A surface made of prolines, alanines and the side of a small β-sheet, with a few charged residues scattered around it, gives a binder mostly short side chains and backbone to grip. That is the problem at this site on a MarR-type helix-turn-helix protein from Victivallales, and the binder facing it is a nanobody.

Target: MGVDRTYAIRQHRRFMDSWFKLDRNYCRLLKRWDISINTLWVLEHLQRHPEGGEPAVLADQVNMLRQTMTLTLDQLEKRGYLCRTPHKTDRRRKIVTLTPPGQAFAAEVLDVVTGFELAAMEALTGEELEALVENSVKYQEAFEKSLESESKNGSGE

Starting nanobody: QVQLQESGGGLVQAGGSLRLSCAGSGRISDYDWMAWFRQAPGKEREFVSSISRNGDTTVYRDSVKGRFTIARDNAANAVYLQMNSLKPEDTAVYYCAAFSDKPGEWYWGQGTQVTVSS

Co-folded model of the target and the binder:
């Protein structure tokens, strides 16, 4: 038997308020480099993949609209942080890669961001951190199951 | 296409220095950037430093600024990394790399081990 709905509604409000504050804190932190959270995830992905990737695949992997991805990549290219090159086997497709300045920029941003994230985790006890991670996974899996159930049956029963 | 071979790695005590060298079999002057990356056990390869073709622009990861100096000698076909004030967290395999703006690709050396004991 799950939680009572009235209690869930109260906790949902608190949960969403906390998420909103976290998003605002990320925006505040990233302002020092004049980038968005979307740009952060693009940099994180491309740093791990020096061989680069196709913009359409990258957009899918970071859950970004393709139009937004194009704008993000254009801004990074203008700043000298990435290059677009033809795909080796299909010259009509493009591969994006971080340049050496782009690698250094990504490293700087991600090191600072990770530092704030780890400091926040270290403010929790071991039990609190474990519960946060486990319950976050449980919540996301429950949400995913609800979406999948609606897709298969056409109703959210 | 350039072949890159690193040398100069080894074991050093914290606070010590090492100078890494990277020899190219092809002409490194054909590449817009030369760089160093490193990879510690169980971690992903990470950027350390880079230097432009004519040497006028150098870029460093923040954790090595002031301690490491990259240099490029196109005539000797070599790239160097002077590493001073070494720390245990600098322990890694160090890779020389070349980057060409066209086609926007990285080319990798074989790696040399650097171990910094505390």
């Amino acid at each position: 038997m799950g939680v009572d709905r009235t209690y869930a509604i109260r906790q949902h409000r608190r949960f969403m308020d906390s998420w909103f504050k976290l998003d605002r804190n990320y925006c505040r932190l990233l302002k020092r480099w004049d980038i968005s959270i979307n740009t952060l995830w693009v940099l994180e992905h491309l740093q791990r993949h020096p061989e680069g990737g196709e913009p359409a695949v990258l957009a899918d992997q970071v859950n970004m609209l393709r139009q937004t991805m194009t704008l993000t990549l254009d801004q990074l290219e203008k700043r000298g942080y990435l290059c677009r090159t033809p795909h080796k086997t299909d010259r009509r497709r493009k591969i994006v890669t971080l340049t050496p300045p782009g690698q250094a920029f990504a490293a700087e941003v991600l090191d600072v961001v990770t530092g704030f994230e780890l400091a926040a985790m270290e403010a929790l006890t071991g039990e609190e951190l474990e519960a946060l991670v486990e319950n976050s996974v449980k919540y996301q899996e429950a949400f995913e199951k609800s979406l999948e159930s609606e897709s298969k049956n056409g109703s959210g029963e | 296409q350039v072949q890159l071979q690193e040398s100069g790695g080894g074991l050093v005590q914290a606070g010590g220095s090492l100078r890494l060298s990277c020899a190219g079999s092809g002409r490194i002057s054909d590449y817009d950037w030369m760089a160093w990356f490193r990879q510690a056990p169980g971690k992903e390869r990470e950027f350390v430093s880079s230097i432009s073709r004519n040497g006028d622009t150098t870029v460093y990861r923040d954790s090595v600024k002031g301690r490491f100096t990259i240099a490029r000698d196109n005539a000797a076909n070599a790239v160097y990394l002077q590493m001073n004030s070494l720390k245990p967290e600098d322990t890694a395999v160090y890779y020389c790399a070349a980057f060409s703006d066209k086609p926007g690709e990285w080319y990798w050396g074989q790696g040399t081990q650097v171990t910094v004991s505390s």

Numbering runs sequentially along each chain, without an antibody scheme. All structures and binding outcomes here are computational estimates, and none has been measured.

At the start, the binder's W33, F99 and W106 surround the target's P100, where a helix begins. Along that helix, binder F37 meets Q103, F47 meets Q103 and A104, V59 meets A104, and R61 lies against A107 and forms a salt bridge with D111. CDR3 hydrogen-bonds to the target's strands, while framework residues E44 and W108 rest on target R48 and P50. Each mutant is built on the best design so far, the incumbent, and compared with it.

The first mutant combines F99Y and P103I in CDR3. F99 packs against target C83, T99 and P100, and P103 makes a backbone hydrogen bond to target T85. From what the model says, the pair likely has little effect on binding, so neither is kept. Both sets of contacts survive, the tyrosine adds a hydrogen bond to target T97, and binder S50 closes on P100, all without evident profit.

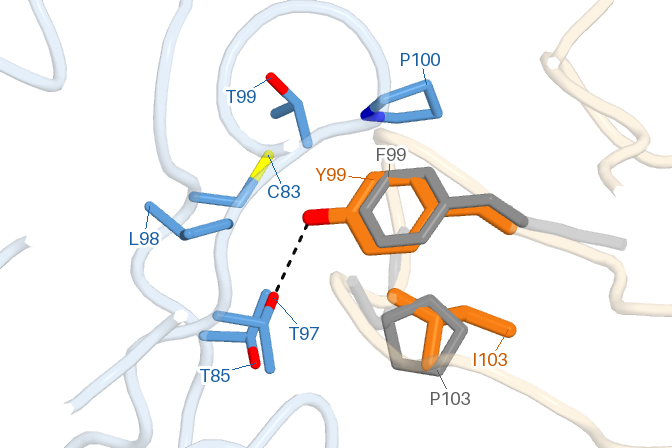
F99Y and P103I beside target C83, T85, T97 and P100, with old side chains gray, new ones orange and target residues blue. In every panel, a dashed line is a polar contact in that particular model; some don't hold up in repeat predictions, and the text doesn't count them.

G104E puts an acid on the CDR3 glycine whose backbone bonds to target T97. Computationally, this mutant binds far less well than the incumbent. It has no reliable pose, so I can only infer that the loop lies too close to the strands for glutamate, or needs glycine's backbone freedom.

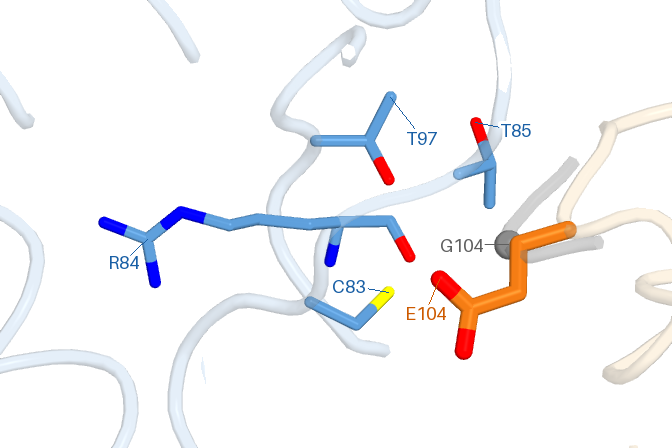
G104E with target C83, R84, T85 and T97.

W33I replaces the CDR1 tryptophan that covers target P100 and P101. With isoleucine in place, the binder is predicted to fall far below the incumbent, and the model cannot dock it convincingly. Proline rings stack well on aromatic faces, and a shorter, branched side chain probably cannot supply that surface.

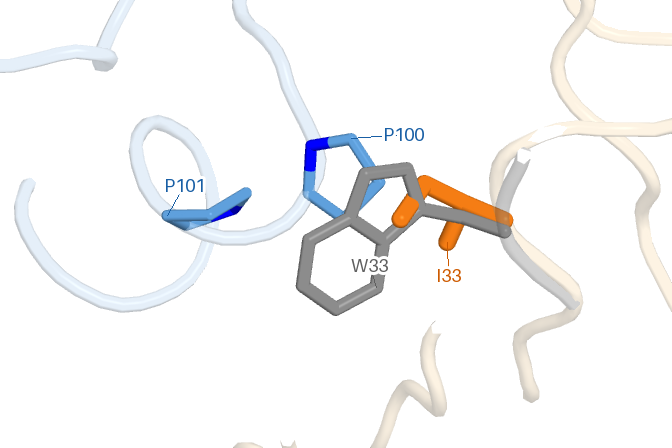
W33I laid onto the earlier pose, with target P100 and P101.

Next come S50R in CDR2 and D101S in CDR3, where the old residues only graze target P100 and C83, respectively. Predicted engagement fades sharply, and no dependable pose remains. A long, charged arginine could be hard to accommodate beside the prolines, but the two substitutions cannot be judged separately.

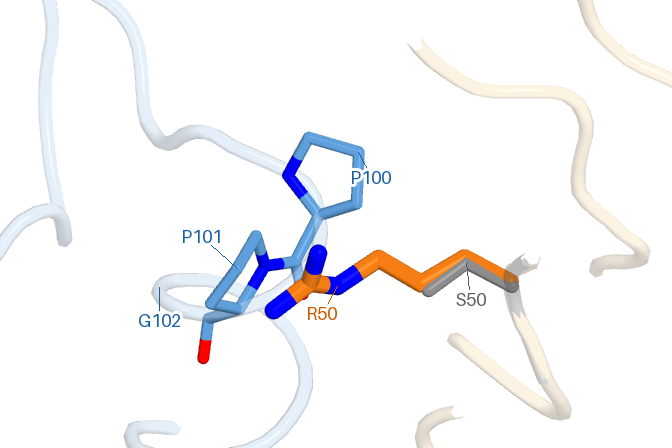
S50R laid onto the earlier pose, with target P100, P101 and G102.

G104R brings a positive charge to the glycine bonded to target T97. Its computed standing is far below the incumbent's, with no trustworthy placement. Since both charges fare badly, size or backbone geometry is a likelier cause than the sign of the charge.

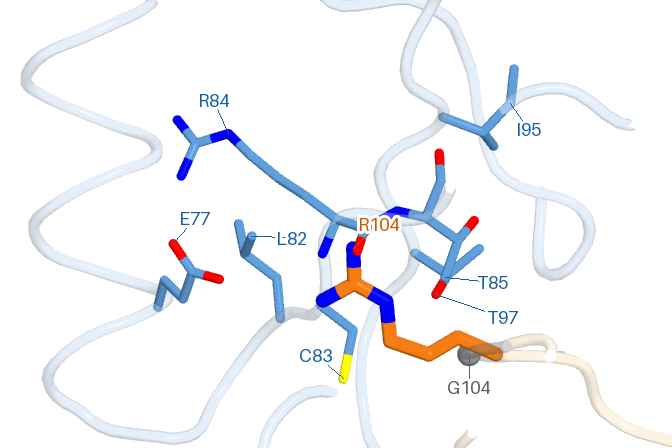
G104R laid onto the earlier pose, with target C83, R84, T85 and T97.

D101T alters the CDR3 aspartate that brushes target C83. The model suggests that it enhances binding, and this mutant becomes the incumbent. Threonine touches C83 just as lightly, so the contacts do not explain the gain. Shedding a charge or steadying the loop might contribute.

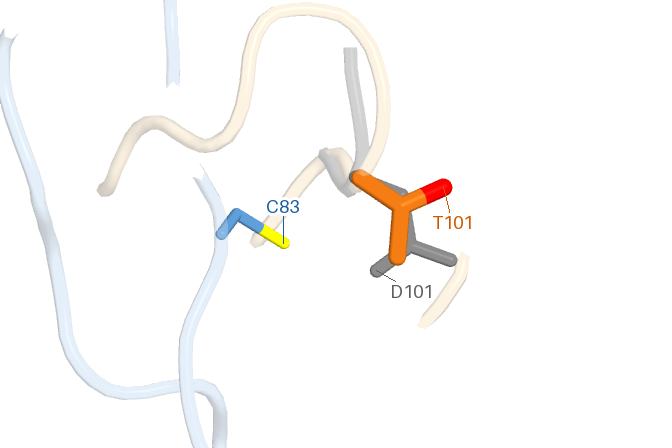
D101T with target C83.

G104T tries a smaller, uncharged side chain at the glycine that bonds to target T97. In the calculation it compares unfavorably with the incumbent, though less severely than the charged versions did. Threonine packs against target C83, T85 and T97, but the bond to T97 disappears, as does the one from binder P103 to T85. The side chain seems to hold the loop off the strands, and the extra packing does not compensate.

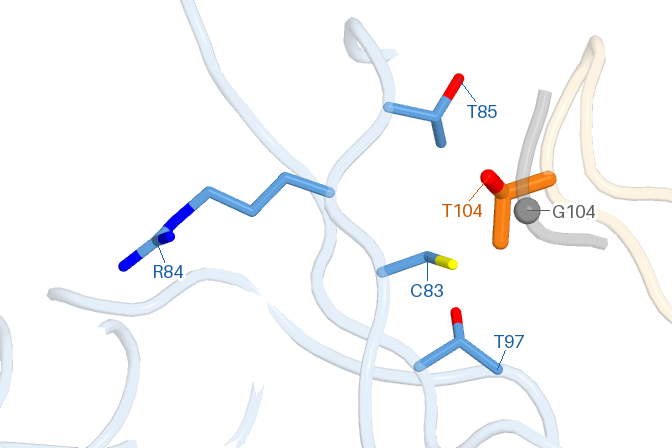
G104T with target C83, R84, T85 and T97.

W106Y changes the CDR3 tryptophan that lies against target P50 and P100 and hydrogen-bonds to the backbone of L98. With tyrosine there, the binder is expected to outperform the incumbent, and the substitution joins D101T. All those contacts persist, and binder F47 now reaches P100. The smaller ring may let the surfaces settle together more closely.

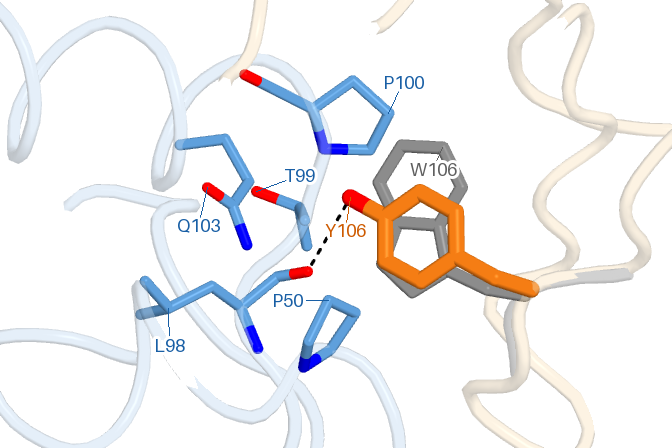
W106Y with target P50, L98, T99, P100 and Q103.

Y106V exchanges that ring, with its proline packing and its bond to target L98, for a short branched group. Modelled engagement drops steeply, and tyrosine stays. The nanobody adopts a different pose, with valine against target R79. A ring spanning the two prolines apparently helps fix the whole binding orientation.

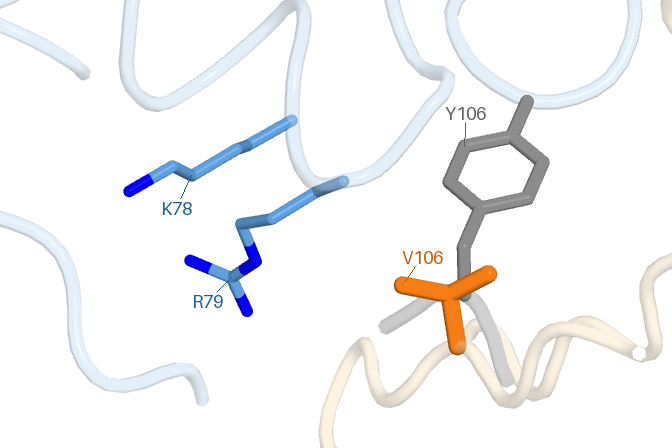
Y106V near target K78 and R79, with the old binder laid onto the new pose.

V59N and P103D arrive together. V59 in CDR2 rests on target A104, and P103 has its backbone bond to target T85. The predicted standing is above the incumbent's, so both are carried forward. Asparagine still packs on A104 and aspartate keeps the bond, which leaves the gain unexplained by contacts and its source unassigned.

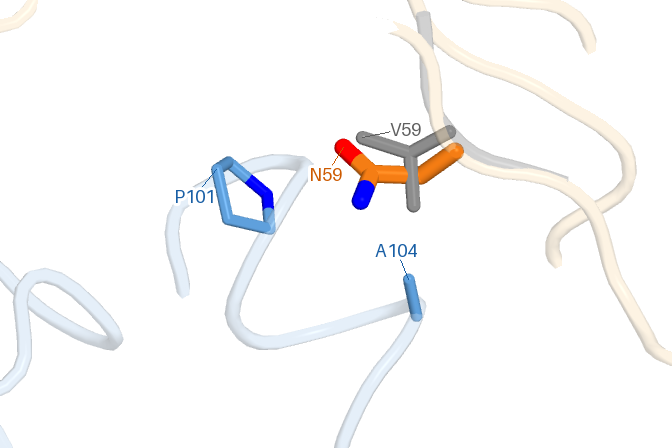
V59N with target P101 and A104.

S50Y and N59L enlarge or grease CDR2 where S50 skims target P100 and N59 meets A104. According to the model, they greatly diminish binding, and no credible pose emerges. As with arginine earlier, a very large residue at binder position 50 could crowd the prolines, although the leucine may also be responsible.

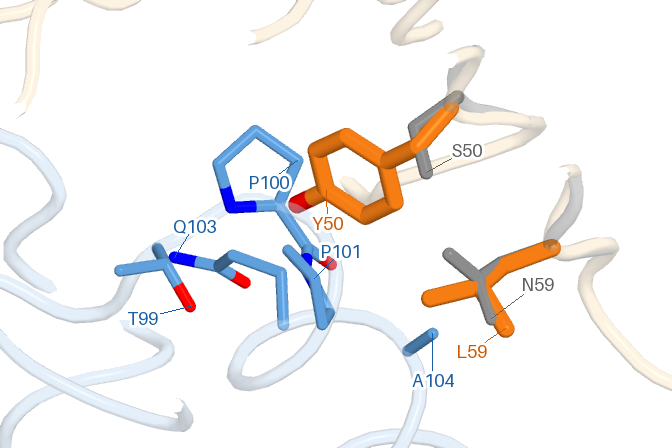
N59L and S50Y laid onto the earlier pose, with target P100, P101, Q103 and A104.

D103L makes the residue bonded to target T85 hydrophobic. Computationally, it binds comparably to the incumbent and is not adopted. The bond persists, as one would expect of an interaction made through the main chain.

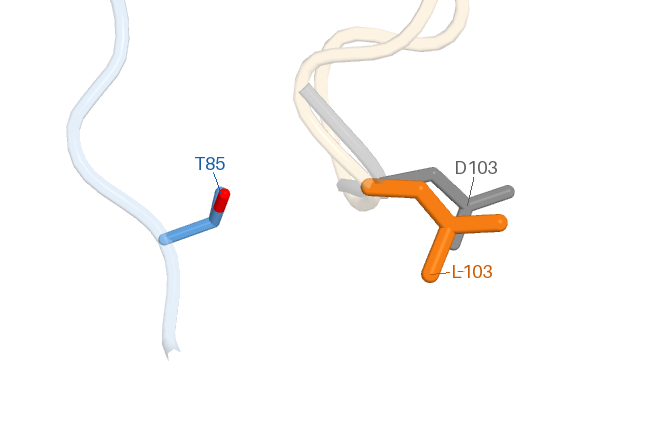
D103L with target T85.

D103S offers a small polar side chain at the same contact with target T85. With serine in place, the binder is predicted to match the incumbent, and aspartate stays. The backbone bond again survives. The acid thus looks dispensable, which hints that N59 drove the earlier paired gain, though the loss of proline could also have mattered.

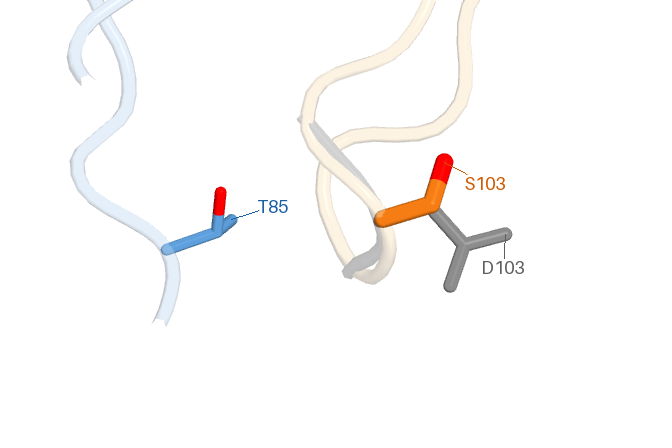
D103S with target T85.

Y106F removes the hydroxyl from a tyrosine that packs on target P50 and P100 and, in the present incumbent, bonds to the backbone of both L98 and T99. Predicted engagement remains steady, and the incumbent is retained. Phenylalanine loses those bonds but keeps the prolines and adds packing on target T97. The ring appears to matter more than the hydroxyl.

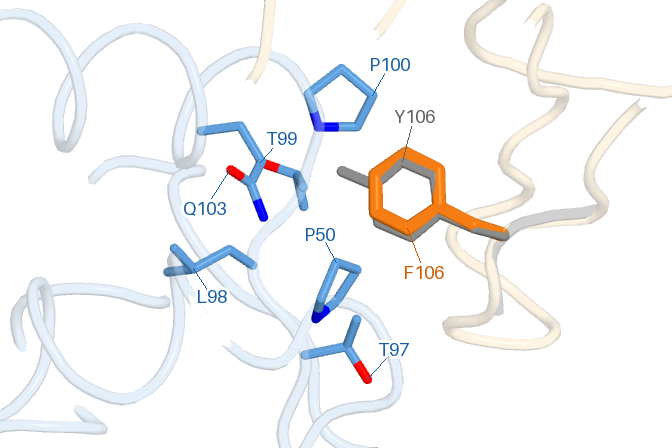
Y106F with target P50, T97, L98, T99 and P100.

F99L is paired with D103F. Binder F99 now spans target C83, T97, T99 and P100, while D103 bonds to T85. This mutant's computed standing is far beneath the incumbent's. Leucine holds T99 and P100 but loses C83 and T97, F103 preserves the backbone bond, and binder S50 gains packing on P100. Given how tolerant position 103 has been, I suspect the missing ring at 99, but neither substitution is tested alone.

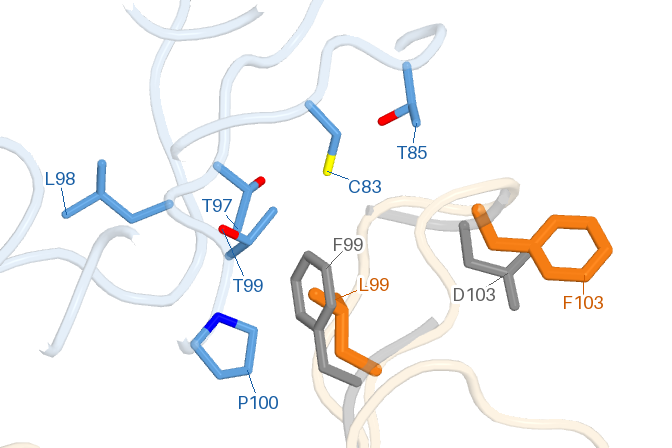
F99L and D103F with target C83, T85, T97, T99 and P100.

S50L and E105D change the serine at the edge of target P100 and the CDR3 glutamate that forms a salt bridge with target K88. The model indicates little effect on binding, so neither is taken up. Leucine packs on P100 and P101, and the shorter acid still reaches K88. Position 50 seems to have room for a medium-sized side chain, at least in this pairing.

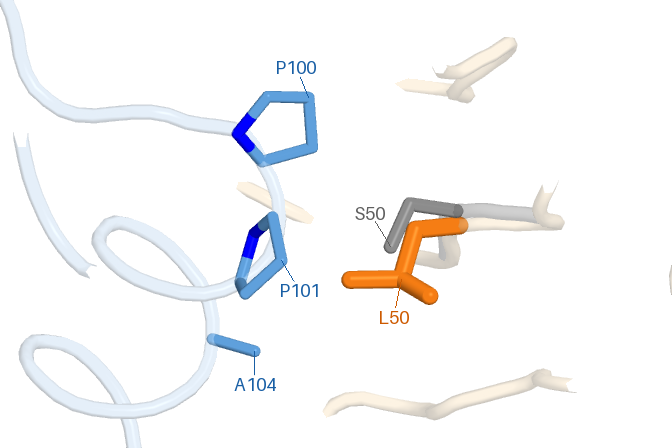
S50L with target P100, P101 and A104.

Y106W restores the original residue in place of the tyrosine that touches target P50 and P100 and bonds to L98 and T99. In the calculation it binds less well than the incumbent, which stands. Tryptophan keeps the prolines and the L98 bond but lacks the bond to T99. Because phenylalanine manages without either bond, the bulk of the indole is the more consistent explanation.

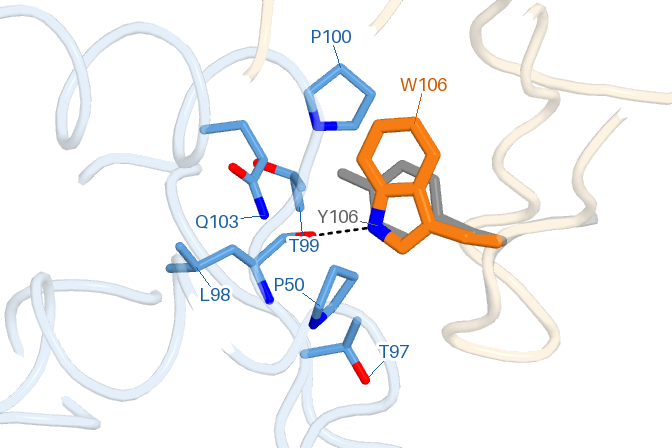
Y106W with target P50, T97, L98, T99 and P100.

E105Y replaces the acid paired with target K88. With tyrosine there, the binder is expected to perform about as well as the incumbent, and glutamate remains. The ring packs against the lysine, so either that packing makes up for the salt bridge or this contact contributes little.

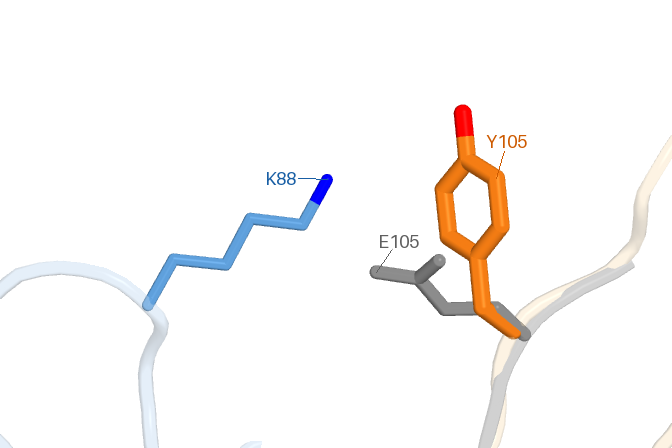
E105Y with target K88.

The best design overall therefore carries V59N, D101T, P103D and W106Y. Its modelled interface is confident, and it is predicted to bind far better than the starting nanobody.

Final nanobody: QVQLQESGGGLVQAGGSLRLSCAGSGRISDYDWMAWFRQAPGKEREFVSSISRNGDTTNYRDSVKGRFTIARDNAANAVYLQMNSLKPEDTAVYYCAAFSTKDGEYYWGQGTQVTVSS

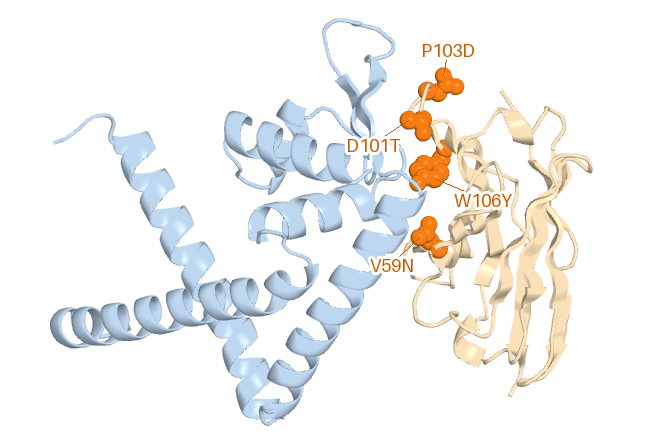
The final complex, with the target pale blue, the binder pale orange and the side chains that differ from the start as orange spheres.

What the predictions favor on this target is a set of aromatic rings around its prolines, with CDR3 lying close against its strands. On the binder, that means tryptophan at 33 over target P100 and P101, and tyrosine or phenylalanine at 106 between P50 and P100, where tryptophan does less well and valine much worse. A ring at 99 probably matters too. Glycine is favored at 104, where every side chain tried carries a predicted cost, most likely by disturbing the backbone bonds to target T85 and T97.

Threonine is preferred to aspartate at binder position 101, and asparagine at 59 is a reasonable choice, on evidence from a paired substitution. Position 103 accepts acidic, small polar or aliphatic residues, and 105 can meet target K88 with an acid or a tyrosine. Serine or leucine suits 50, while arginine and tyrosine are best avoided there, though each was tried only with another substitution. The framework contacts from F37, E44, F47, R61 and W108 persist but were never varied, so their individual worth is unknown. Throughout, the predictions favor preserving the fit of the rings and the loop backbone over simply adding contacts.